Design notebook: a nanobody against ribosomal protein uL22

The target was bacterial uL22, a protein of the large ribosomal subunit. Every structure and every binding effect below was computed; none was measured. The binder was a nanobody, and both chains are numbered sequentially from their first residue.

Target sequence: MTATAALRHLRMSPRKLRPLCNEVRGKKVGDAVSFLMACRRKAAVPLLKLVRSAVANADRKGGVDVDNLYIRELLCDQGVTMKRWLTRAKGSASPILKRSSHLKVVLDEFTQ

Starting binder sequence: QVQLQESGGGLVQAGGSLRLSCAASEHTDNIPAVGWFRQAPGKEREFVAAIYWFFDKTYYADSVKGRFTISRDNAKRTQYLQMSSLKPEDTAVYYCAAQRRFGSVRTPENYDYWGQGTQVTVSS

Predicted starting complex, target first:
Amino acid sequence: MTATAALRHLRMSPRKLRPLCNEVRGKKVGDAVSFLMACRRKAAVPLLKLVRSAVANADRKGGVDVDNLYIRELLCDQGVTMKRWLTRAKGSASPILKRSSHLKVVLDEFTQ
Amino acid sequence: QVQLQESGGGLVQAGGSLRLSCAASEHTDNIPAVGWFRQAPGKEREFVAAIYWFFDKTYYADSVKGRFTISRDNAKRTQYLQMSSLKPEDTAVYYCAAQRRFGSVRTPENYDYWGQGTQVTVSS
């Protein structure tokens, strides 16, 4: 049985998220949560929310043992990048890029 | 270090109710899971109930499902095991336990902190 969750249009660049995604991909859910809770990076917060949502979705499908769940997939895609303009002296402007991300997690039960 | 102290055990008649308490020496927000185990004379320690804090997910042994409820009061740093419809076979020393890191809640070896135990005796 698999369960998924997604977090779209997250206002955080993929550069901040992907290192943490790489650390927890493939881990048992409990191990992933332990790592993320000890992590001081701001990017851990949306990942924790994502995993919690996926576990809740798995639970709705028929009740699952959290001990048997692992992160099968964890995708971090680039979302829309917004341009903002910083006005400079002499009438010029410089662009500021506001990047976003889409996260998706797939949980699966592992075989004993 | 977290220190656990059980209370609330005693003698109760079959069909009765009892609430066990487990007080922690420190705040338990960083504790992944807490659980209750019991051991009757001549038997191995067995799983009774547990809760994963982060997931708010509870687990019960089949023998107590529907009769026991685990809960907590974070303000008092205390967890509770509410036992009802007690049977003589529930007679045992009850231990509360806490994990330092996530693992199976049903396995005693995955718990790092243990209380001293409290005796529950259910008479006919």
């Amino acid at each position: 049985m698999t369960a998924t969750a997604a977090l779209r249009h997250l206002r955080m660049s993929p550069r901040k998220l992907r290192p943490l995604c790489n650390e927890v991909r493939g881990k048992k859910v409990g191990d992933a949560v332990s790592f993320l809770m000890a992590c001081r990076r701001k990017a851990a917060v949306p990942l924790l929310k994502l995993v919690r949502s996926a576990v809740a979705n798995a639970d709705r499908k028929g009740g699952v043992d959290v001990d048997n769940l692992y992160i099968r997939e964890l995708l971090c895609d680039q979302g829309v990048t917004m341009k903002r303009w910083l006005t400079r002296a002499k009438g010029s402007a410089s662009p500021i890029l506001k990047r976003s991300s889409h996260l998706k997690v797939v949980l699966d039960e592992f075989t004993q | 270090q977290v220190q656990l102290q059980e209370s609330g055990g005693g003698l109760v008649q079959a069909g009765g109710s009892l609430r066990l308490s487990c007080a922690a020496s420190e705040h338990t927000d960083n504790i992944p899971a807490v659980g209750w185990f019991r051991q009757a004379p001549g038997k191995e320690r067995e799983f009774v109930a547990a809760i994963y804090w982060f997931f708010d997910k509870t687990y019960y042994a089949d023998s107590v499902k529907g009769r026991f409820t685990i809960s907590r009061d974070n303000a008092k740093r205390t967890q509770y095991l509410q036992m009802s419809s007690l049977k003589p076979e529930d007679t045992a020393v009850y231990y509360c336990a806490a994990q330092r890191r996530f693992g199976s809640v049903r396995t005693p070896e995955n718990y790092d902190y243990w209380g001293q135990g409290t005796q529950v005796t259910v008479s006919s």

In the starting model, the binder met a patch of uL22 built from helical residues (V29 to M37, L48 to D59, V66 and D67) and the loop residues V64 and D65. This patch mixes greasy valines with acidic aspartates. The binder's second loop, CDR2, supplied most of the contacts. F54 lay against the target's V33, L48 and R52, and F55 against V29, V33, V55 and V66. Y52 packed on V66 and D67 and hydrogen-bonded to D67; K57 formed a salt bridge with D59; Y59 packed on D65 and hydrogen-bonded to the backbone of V66. From the third loop, CDR3, F102 covered G30, V33 and S34, S104 hydrogen-bonded to D67, and R106 paired with D65. This was the first running best.

1. Step 1 combined two mutations, F55M in CDR2 and S104H in CDR3. F55 had filled a pocket of target valines, and S104 had held D67 by a hydrogen bond. F55M with S104H in the binder: predicted to be a far poorer binder than the running best, which stayed as it was. The model no longer placed either new side chain reliably. Methionine is greasy but has no aromatic ring, which may have mattered, though the pair cannot be separated.

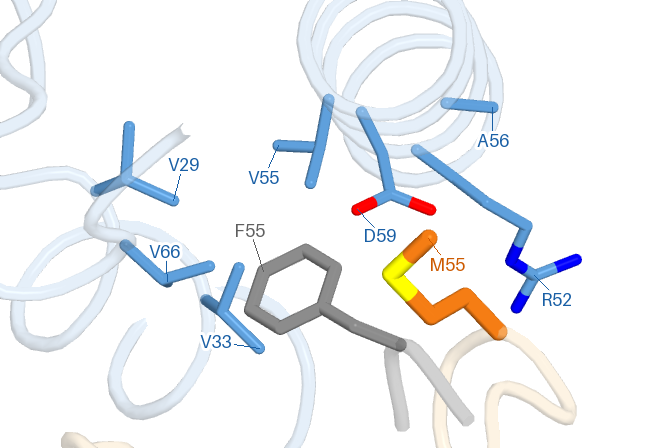
Close-up of F55M, with the old side chain in gray, the new one in orange and target residues, including V29, V33, V55 and V66, in blue. These views use one predicted model apiece and draw its polar contacts as dashes; only those that persist from model to model count as bonds in the text.

2. Step 2 combined P32V in CDR1 with F102Y in CDR3. P32 had no steady contact with the target, while F102 packed on G30, V33 and S34. When P32V and F102Y were introduced into the running best, predicted binding to the target was greatly improved, and both were carried forward. Y102 kept only G30, and the S104 side-chain bond to D67 and the R106 salt bridge with D65 disappeared. The contact list therefore does not explain the gain, and neither mutation can be credited alone.

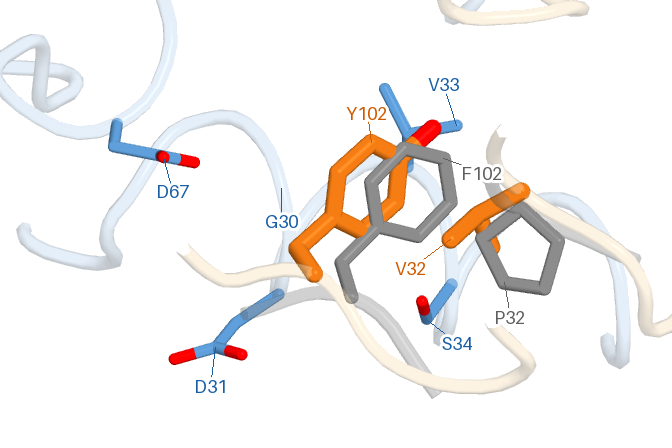
Close-up of F102Y and P32V, with target residues G30, D31, V33, S34 and D67.

3. Step 3 was a single mutation, R100L, in CDR3. R100 had made no steady contact with uL22. Relative to the running best, R100L seemed, by prediction, to leave complex formation with the target unaffected, and it was not carried forward. L100 made no steady contact either. Swapping a charged side chain for a greasy one probably mattered little because the position sits away from the target.

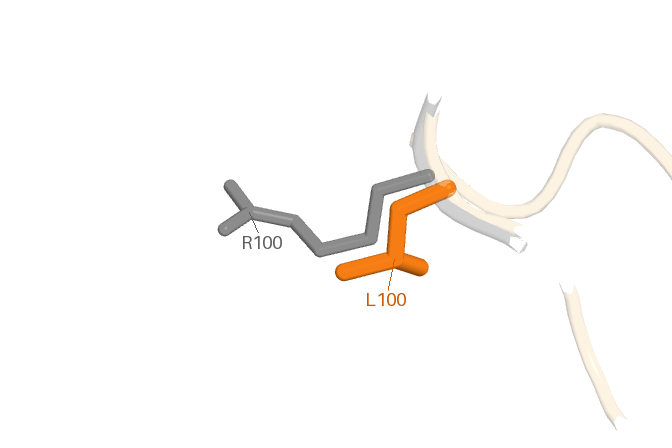
Close-up of R100L, where no target residue is close enough to be drawn.

4. Step 4 changed two CDR3 residues, Y102E and S104K. Y102 packed on G30, and the backbone of S104 now hydrogen-bonded to D67. Change: Y102E with S104K. Predicted effect on the binder's hold on the target: much looser. The running best was kept. Neither new residue had a dependable position. An acidic side chain probably suits the surface around G30 less well than an aromatic one, but the share of S104K is unknown.

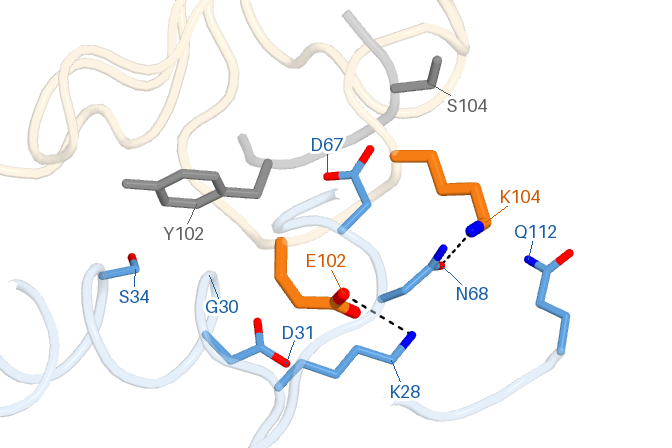
Close-up of Y102E and S104K, with target residues including G30, D31, S34 and D67.

5. Step 5 paired F54N with K57H, both in CDR2. F54 packed on V33, M37, L48 and R52, with a backbone hydrogen bond to R52; K57 packed on D59 and V66 and formed a salt bridge with D59. F54N with K57H in the binder: expected to be a far poorer binder than the running best, which remained in place. The modelled interface could not be trusted for either residue. Small, polar asparagine probably cannot replace phenylalanine among greasy neighbors, although K57H may also have contributed.

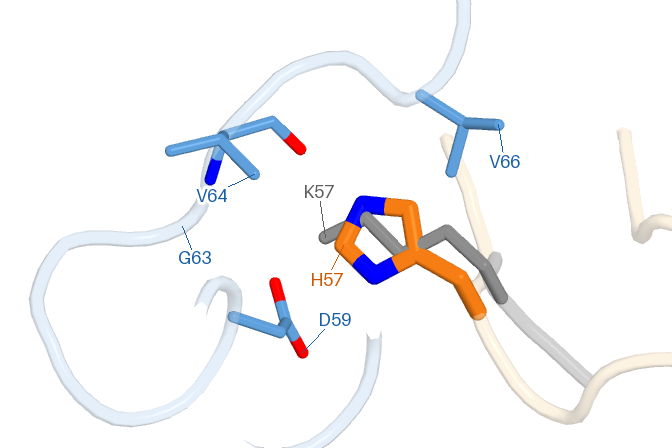
Close-up of K57H, laid onto the earlier design's pose, with target residues D59, G63, V64 and V66.

6. Step 6 was Y59H alone, in CDR2. Y59 packed on D65 and hydrogen-bonded both to D65 and to the backbone of V66. When Y59H was introduced into the running best, predicted binding to the target was severely weakened, and the mutation was dropped. H59 still packed on D65, but both hydrogen bonds were gone. Their loss is the likeliest reason, since the packing survived.

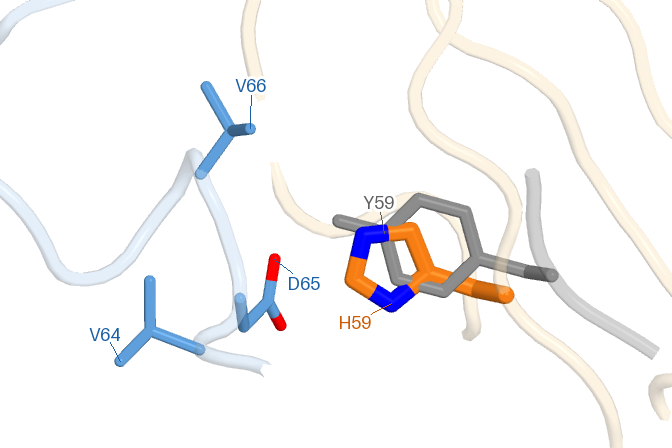
Close-up of Y59H, with target residues V64, D65 and V66.

7. Step 7 joined F54M in CDR2 to G103Q in CDR3. F54 still lay across V33, M37, L48 and R52, with its backbone bonded to R52, while G103 only grazed D67. Relative to the running best, F54M with G103Q seemed, by prediction, to strongly disfavor complex formation with the target. The running best stood. No reliable placement emerged for either residue. Methionine keeps the greasiness but not the aromatic ring, a plausible cause, though G103Q clouds the reading.

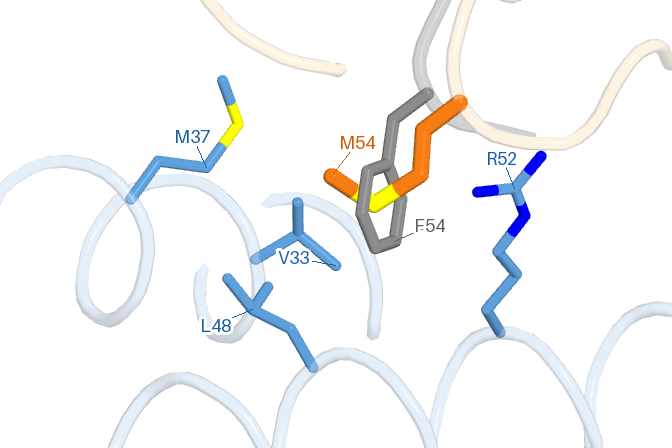
Close-up of F54M, with target residues V33, M37, L48 and R52.

8. Step 8 tested Y102V in CDR3 by itself. Y102 packed on G30 of the target. Change: Y102V. Predicted effect on the binder's hold on the target: much looser. The running best was unchanged. V102 could not be positioned with any certainty. Valine is smaller and has neither ring nor hydroxyl, so it probably covers too little of this surface.

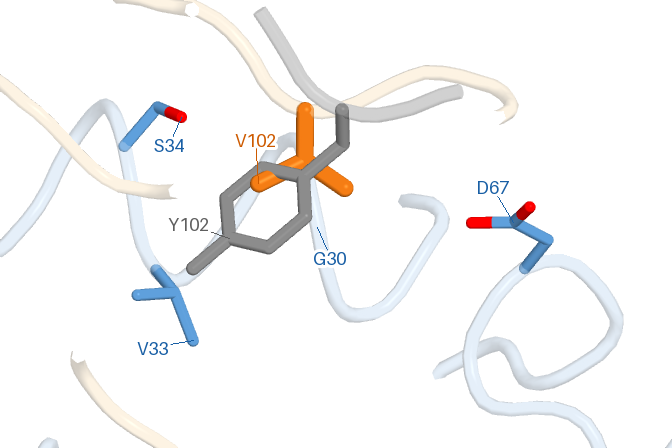
Close-up of Y102V, with target residues G30, V33, S34 and D67.

9. Step 9 was Y52K in CDR2. Y52 packed on the target's V66, close to the acidic D67. Y52K in the binder: predicted to be a far poorer binder than the running best, so Y52 was retained. K52 did form a salt bridge with D67, but the V66 packing went. Elsewhere, F55 lost R52, K57 lost its packing on D59, and Y59 lost its hydrogen bond to D65. One new charge pair apparently did not repay the loss of the aromatic side chain.

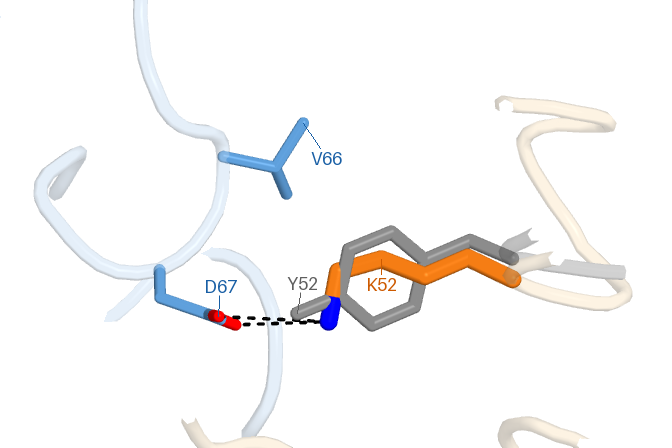
Close-up of Y52K, with target residues V66 and D67.

10. Step 10 combined Y102F and S104R in CDR3. Y102 packed on G30, and S104 used its backbone to hydrogen-bond to D67. When Y102F and S104R were introduced into the running best, predicted binding to the target was weakened, and neither was kept. F102 packed on G30 and also V33, while R104 packed on D67 in place of the hydrogen bond; F54 lost M37. The missing tyrosine hydroxyl or the bulkier arginine could be responsible, and this pair cannot say which.

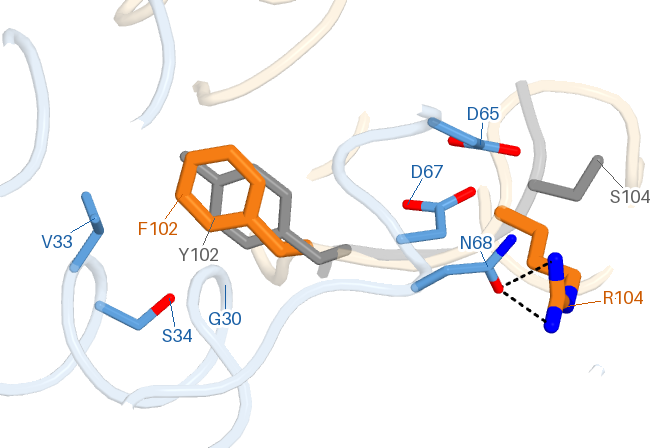
Close-up of Y102F and S104R, with target residues including G30, V33, S34, D65 and D67.

11. Step 11 combined N30S in CDR1 with W53L in CDR2. Neither N30 nor W53 had a steady contact with uL22. Relative to the running best, N30S with W53L seemed, by prediction, to favor complex formation with the target, and both were carried forward. S30 and L53 made no steady contact either. Y59 exchanged its hydrogen bond to D65 for one to the backbone of V64, which hardly accounts for the gain.

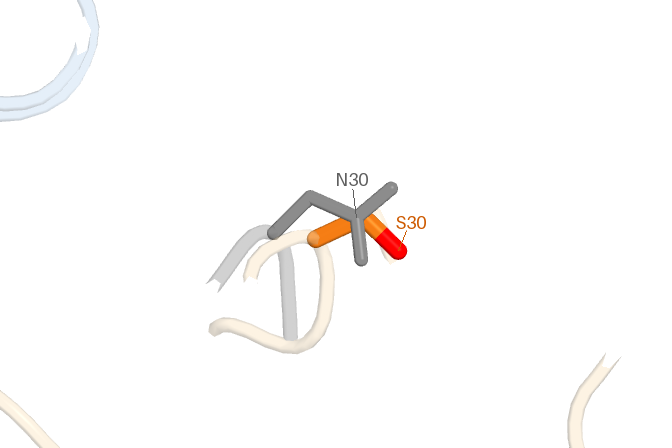
Close-up of N30S, where no target residue is close enough to be drawn.

12. Step 12 paired Y59G in CDR2 with Y102I in CDR3. Y59 packed on D65 and hydrogen-bonded to the backbones of V64 and V66; Y102 packed on G30. Change: Y59G with Y102I. Predicted effect on the binder's hold on the target: much looser. Both were set aside. G59 touched nothing steadily, whereas I102 packed on G30 and V33 and gained a backbone hydrogen bond to S34. V32 gained M37 as F54 lost it. Glycine has no side chain to replace what Y59 did, a likely cause, though Y102I was not tested alone.

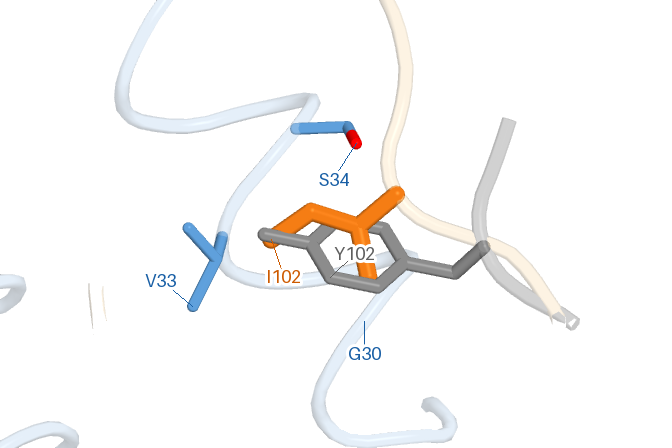
Close-up of Y102I, with target residues G30, V33 and S34.

13. Step 13 was K57I alone, in CDR2. K57 packed on D59 and V66 and formed a salt bridge with D59. K57I in the binder: likely a better binder than the running best, by prediction, and carried forward. I57 kept the packing on both residues but gave up the salt bridge. Greasy isoleucine probably suits V66 well enough to outweigh the lost charge pair.

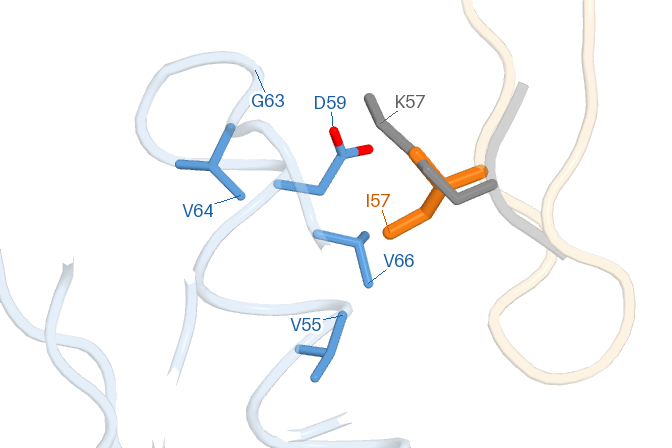
Close-up of K57I, with target residues V55, D59, G63, V64 and V66.

14. Step 14 returned to CDR3 with Y102K. In the updated running best, Y102 packed on both G30 and V33. When Y102K was introduced into the running best, predicted binding to the target was severely weakened, and Y102 stayed. K102 had no settled place in the model. A flexible, charged chain is probably a poor substitute for an aromatic ring beside V33.

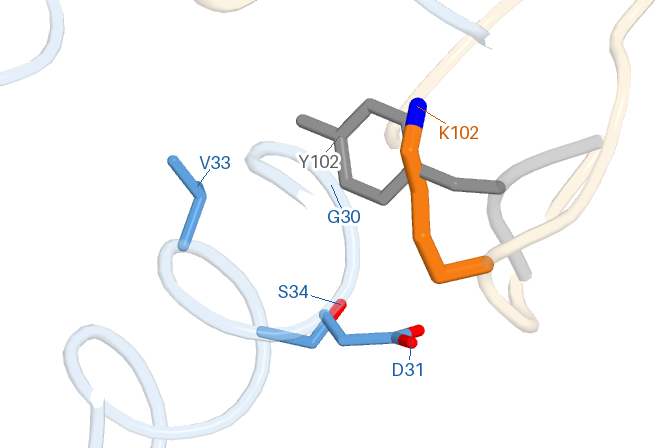
Close-up of Y102K, with target residues G30, D31, V33 and S34.

15. Step 15 combined Y59M in CDR2 with S104N in CDR3. Y59 packed on D65 and hydrogen-bonded to the backbones of V64 and V66; S104 made only slight contact with D67. Relative to the running best, Y59M with S104N seemed, by prediction, to disfavor complex formation with the target, and the running best held. M59 kept D65 but lost both hydrogen bonds, N104 was as marginal as S104, and Y52 gained a hydrogen bond to D65. Methionine cannot replace the tyrosine hydroxyl, which probably contributed.

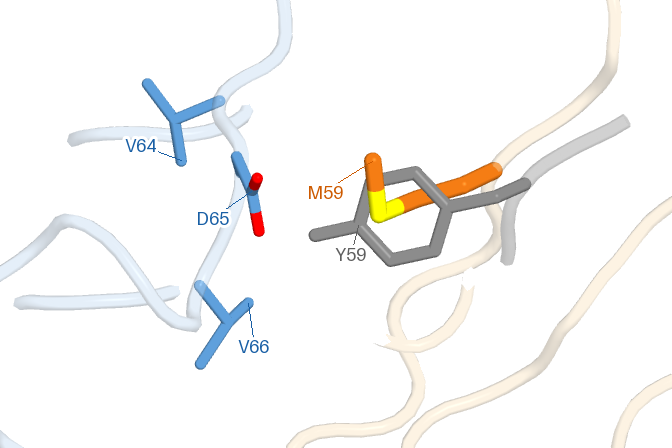
Close-up of Y59M, with target residues V64, D65 and V66.

16. Step 16 was F54L alone, in CDR2. F54 packed on V33, M37, L48 and R52, and its backbone hydrogen-bonded to R52. Change: F54L. Predicted effect on the binder's hold on the target: much looser. F54 was retained. L54 kept the backbone bond and some packing on R52 but lost V33, M37 and L48. Leucine is greasy but smaller and not aromatic, so it probably fills this site poorly.

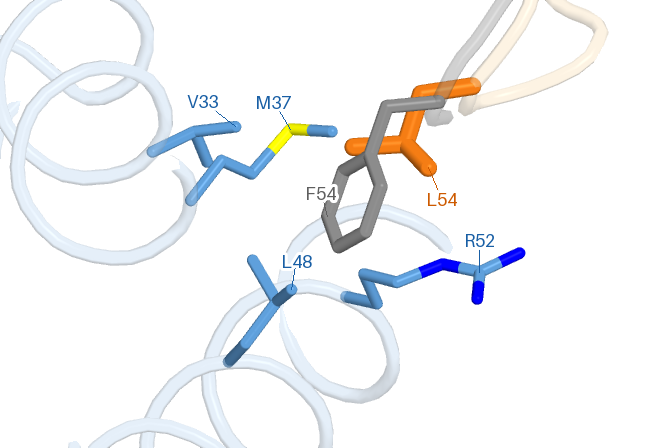
Close-up of F54L, with target residues V33, M37, L48 and R52.

17. Step 17 changed neighbors in CDR2, F55V and D56Y. F55 packed on V29, V33, R52, V55 and V66, while D56 made only marginal contact with R52. F55V with D56Y in the binder: predicted to be a far poorer binder than the running best, which was left unchanged. Neither replacement settled into a credible position. Valine's smaller size may leave the valine pocket underfilled, but D56Y could share the blame.

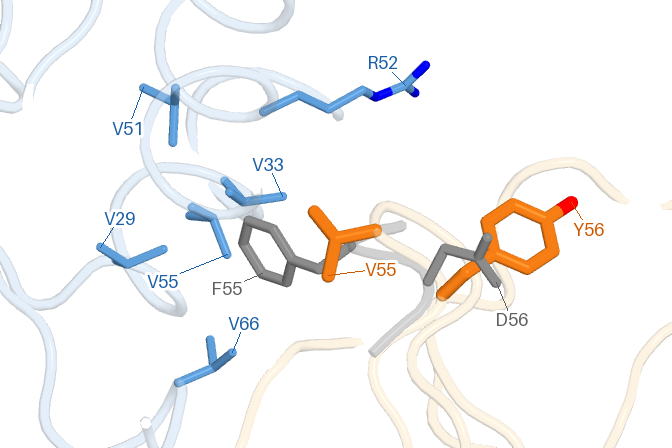
Close-up of F55V and D56Y, with target residues including V29, V33, R52, V55 and V66.

The overall best was therefore the design from step 13, carrying N30S, P32V, W53L, K57I and F102Y. It was predicted to bind far better than the start, through a confidently modelled interface. One blemish was framework residue R72, whose positive charge lay close to the target's R52.

Final binder sequence: QVQLQESGGGLVQAGGSLRLSCAASEHTDSIVAVGWFRQAPGKEREFVAAIYLFFDITYYADSVKGRFTISRDNAKRTQYLQMSSLKPEDTAVYYCAAQRRYGSVRTPENYDYWGQGTQVTVSS

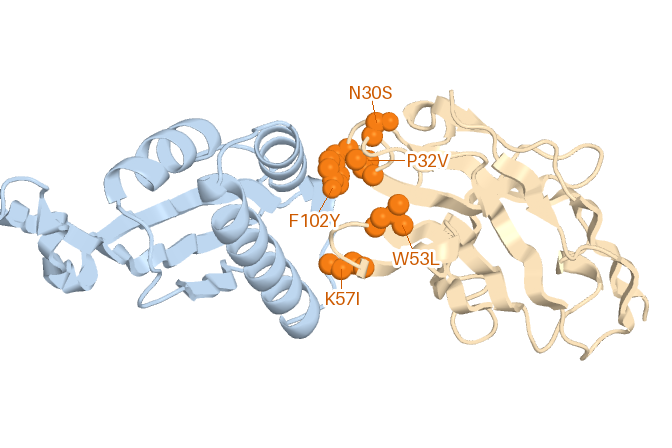
The whole final complex, with the target in pale blue, the binder in pale orange and the side chains that differ from the start as orange spheres.

What the predictions favor for this patch of uL22 is an aromatic core in CDR2 with an aromatic partner in CDR3. Position 54 favors phenylalanine against V33, M37, L48 and R52; even leucine alone was costly. Position 55 also favors phenylalanine among the valines, though its methionine and valine variants were each tested with a second mutation. Position 52 favors tyrosine on V66 over a lysine reaching for D67. Position 59 favors tyrosine, which combines packing on D65 with hydrogen bonds to the loop; histidine alone lost those bonds and fared far worse. Position 102 favors tyrosine near G30 and V33: valine and lysine each failed alone in the predictions, while the case against phenylalanine is tied to companion mutations.

Position 57 favors greasy isoleucine over lysine, so a salt bridge with D59 is not essential. Position 104 remains unresolved, because it was never changed alone. Positions 30, 32 and 53 show that residues without steady contacts can accompany predicted gains, for reasons the contacts do not reveal. The main thing to avoid is giving up a buried aromatic side chain for a charged, small polar or merely greasy one, even when the replacement offers a new charge pair.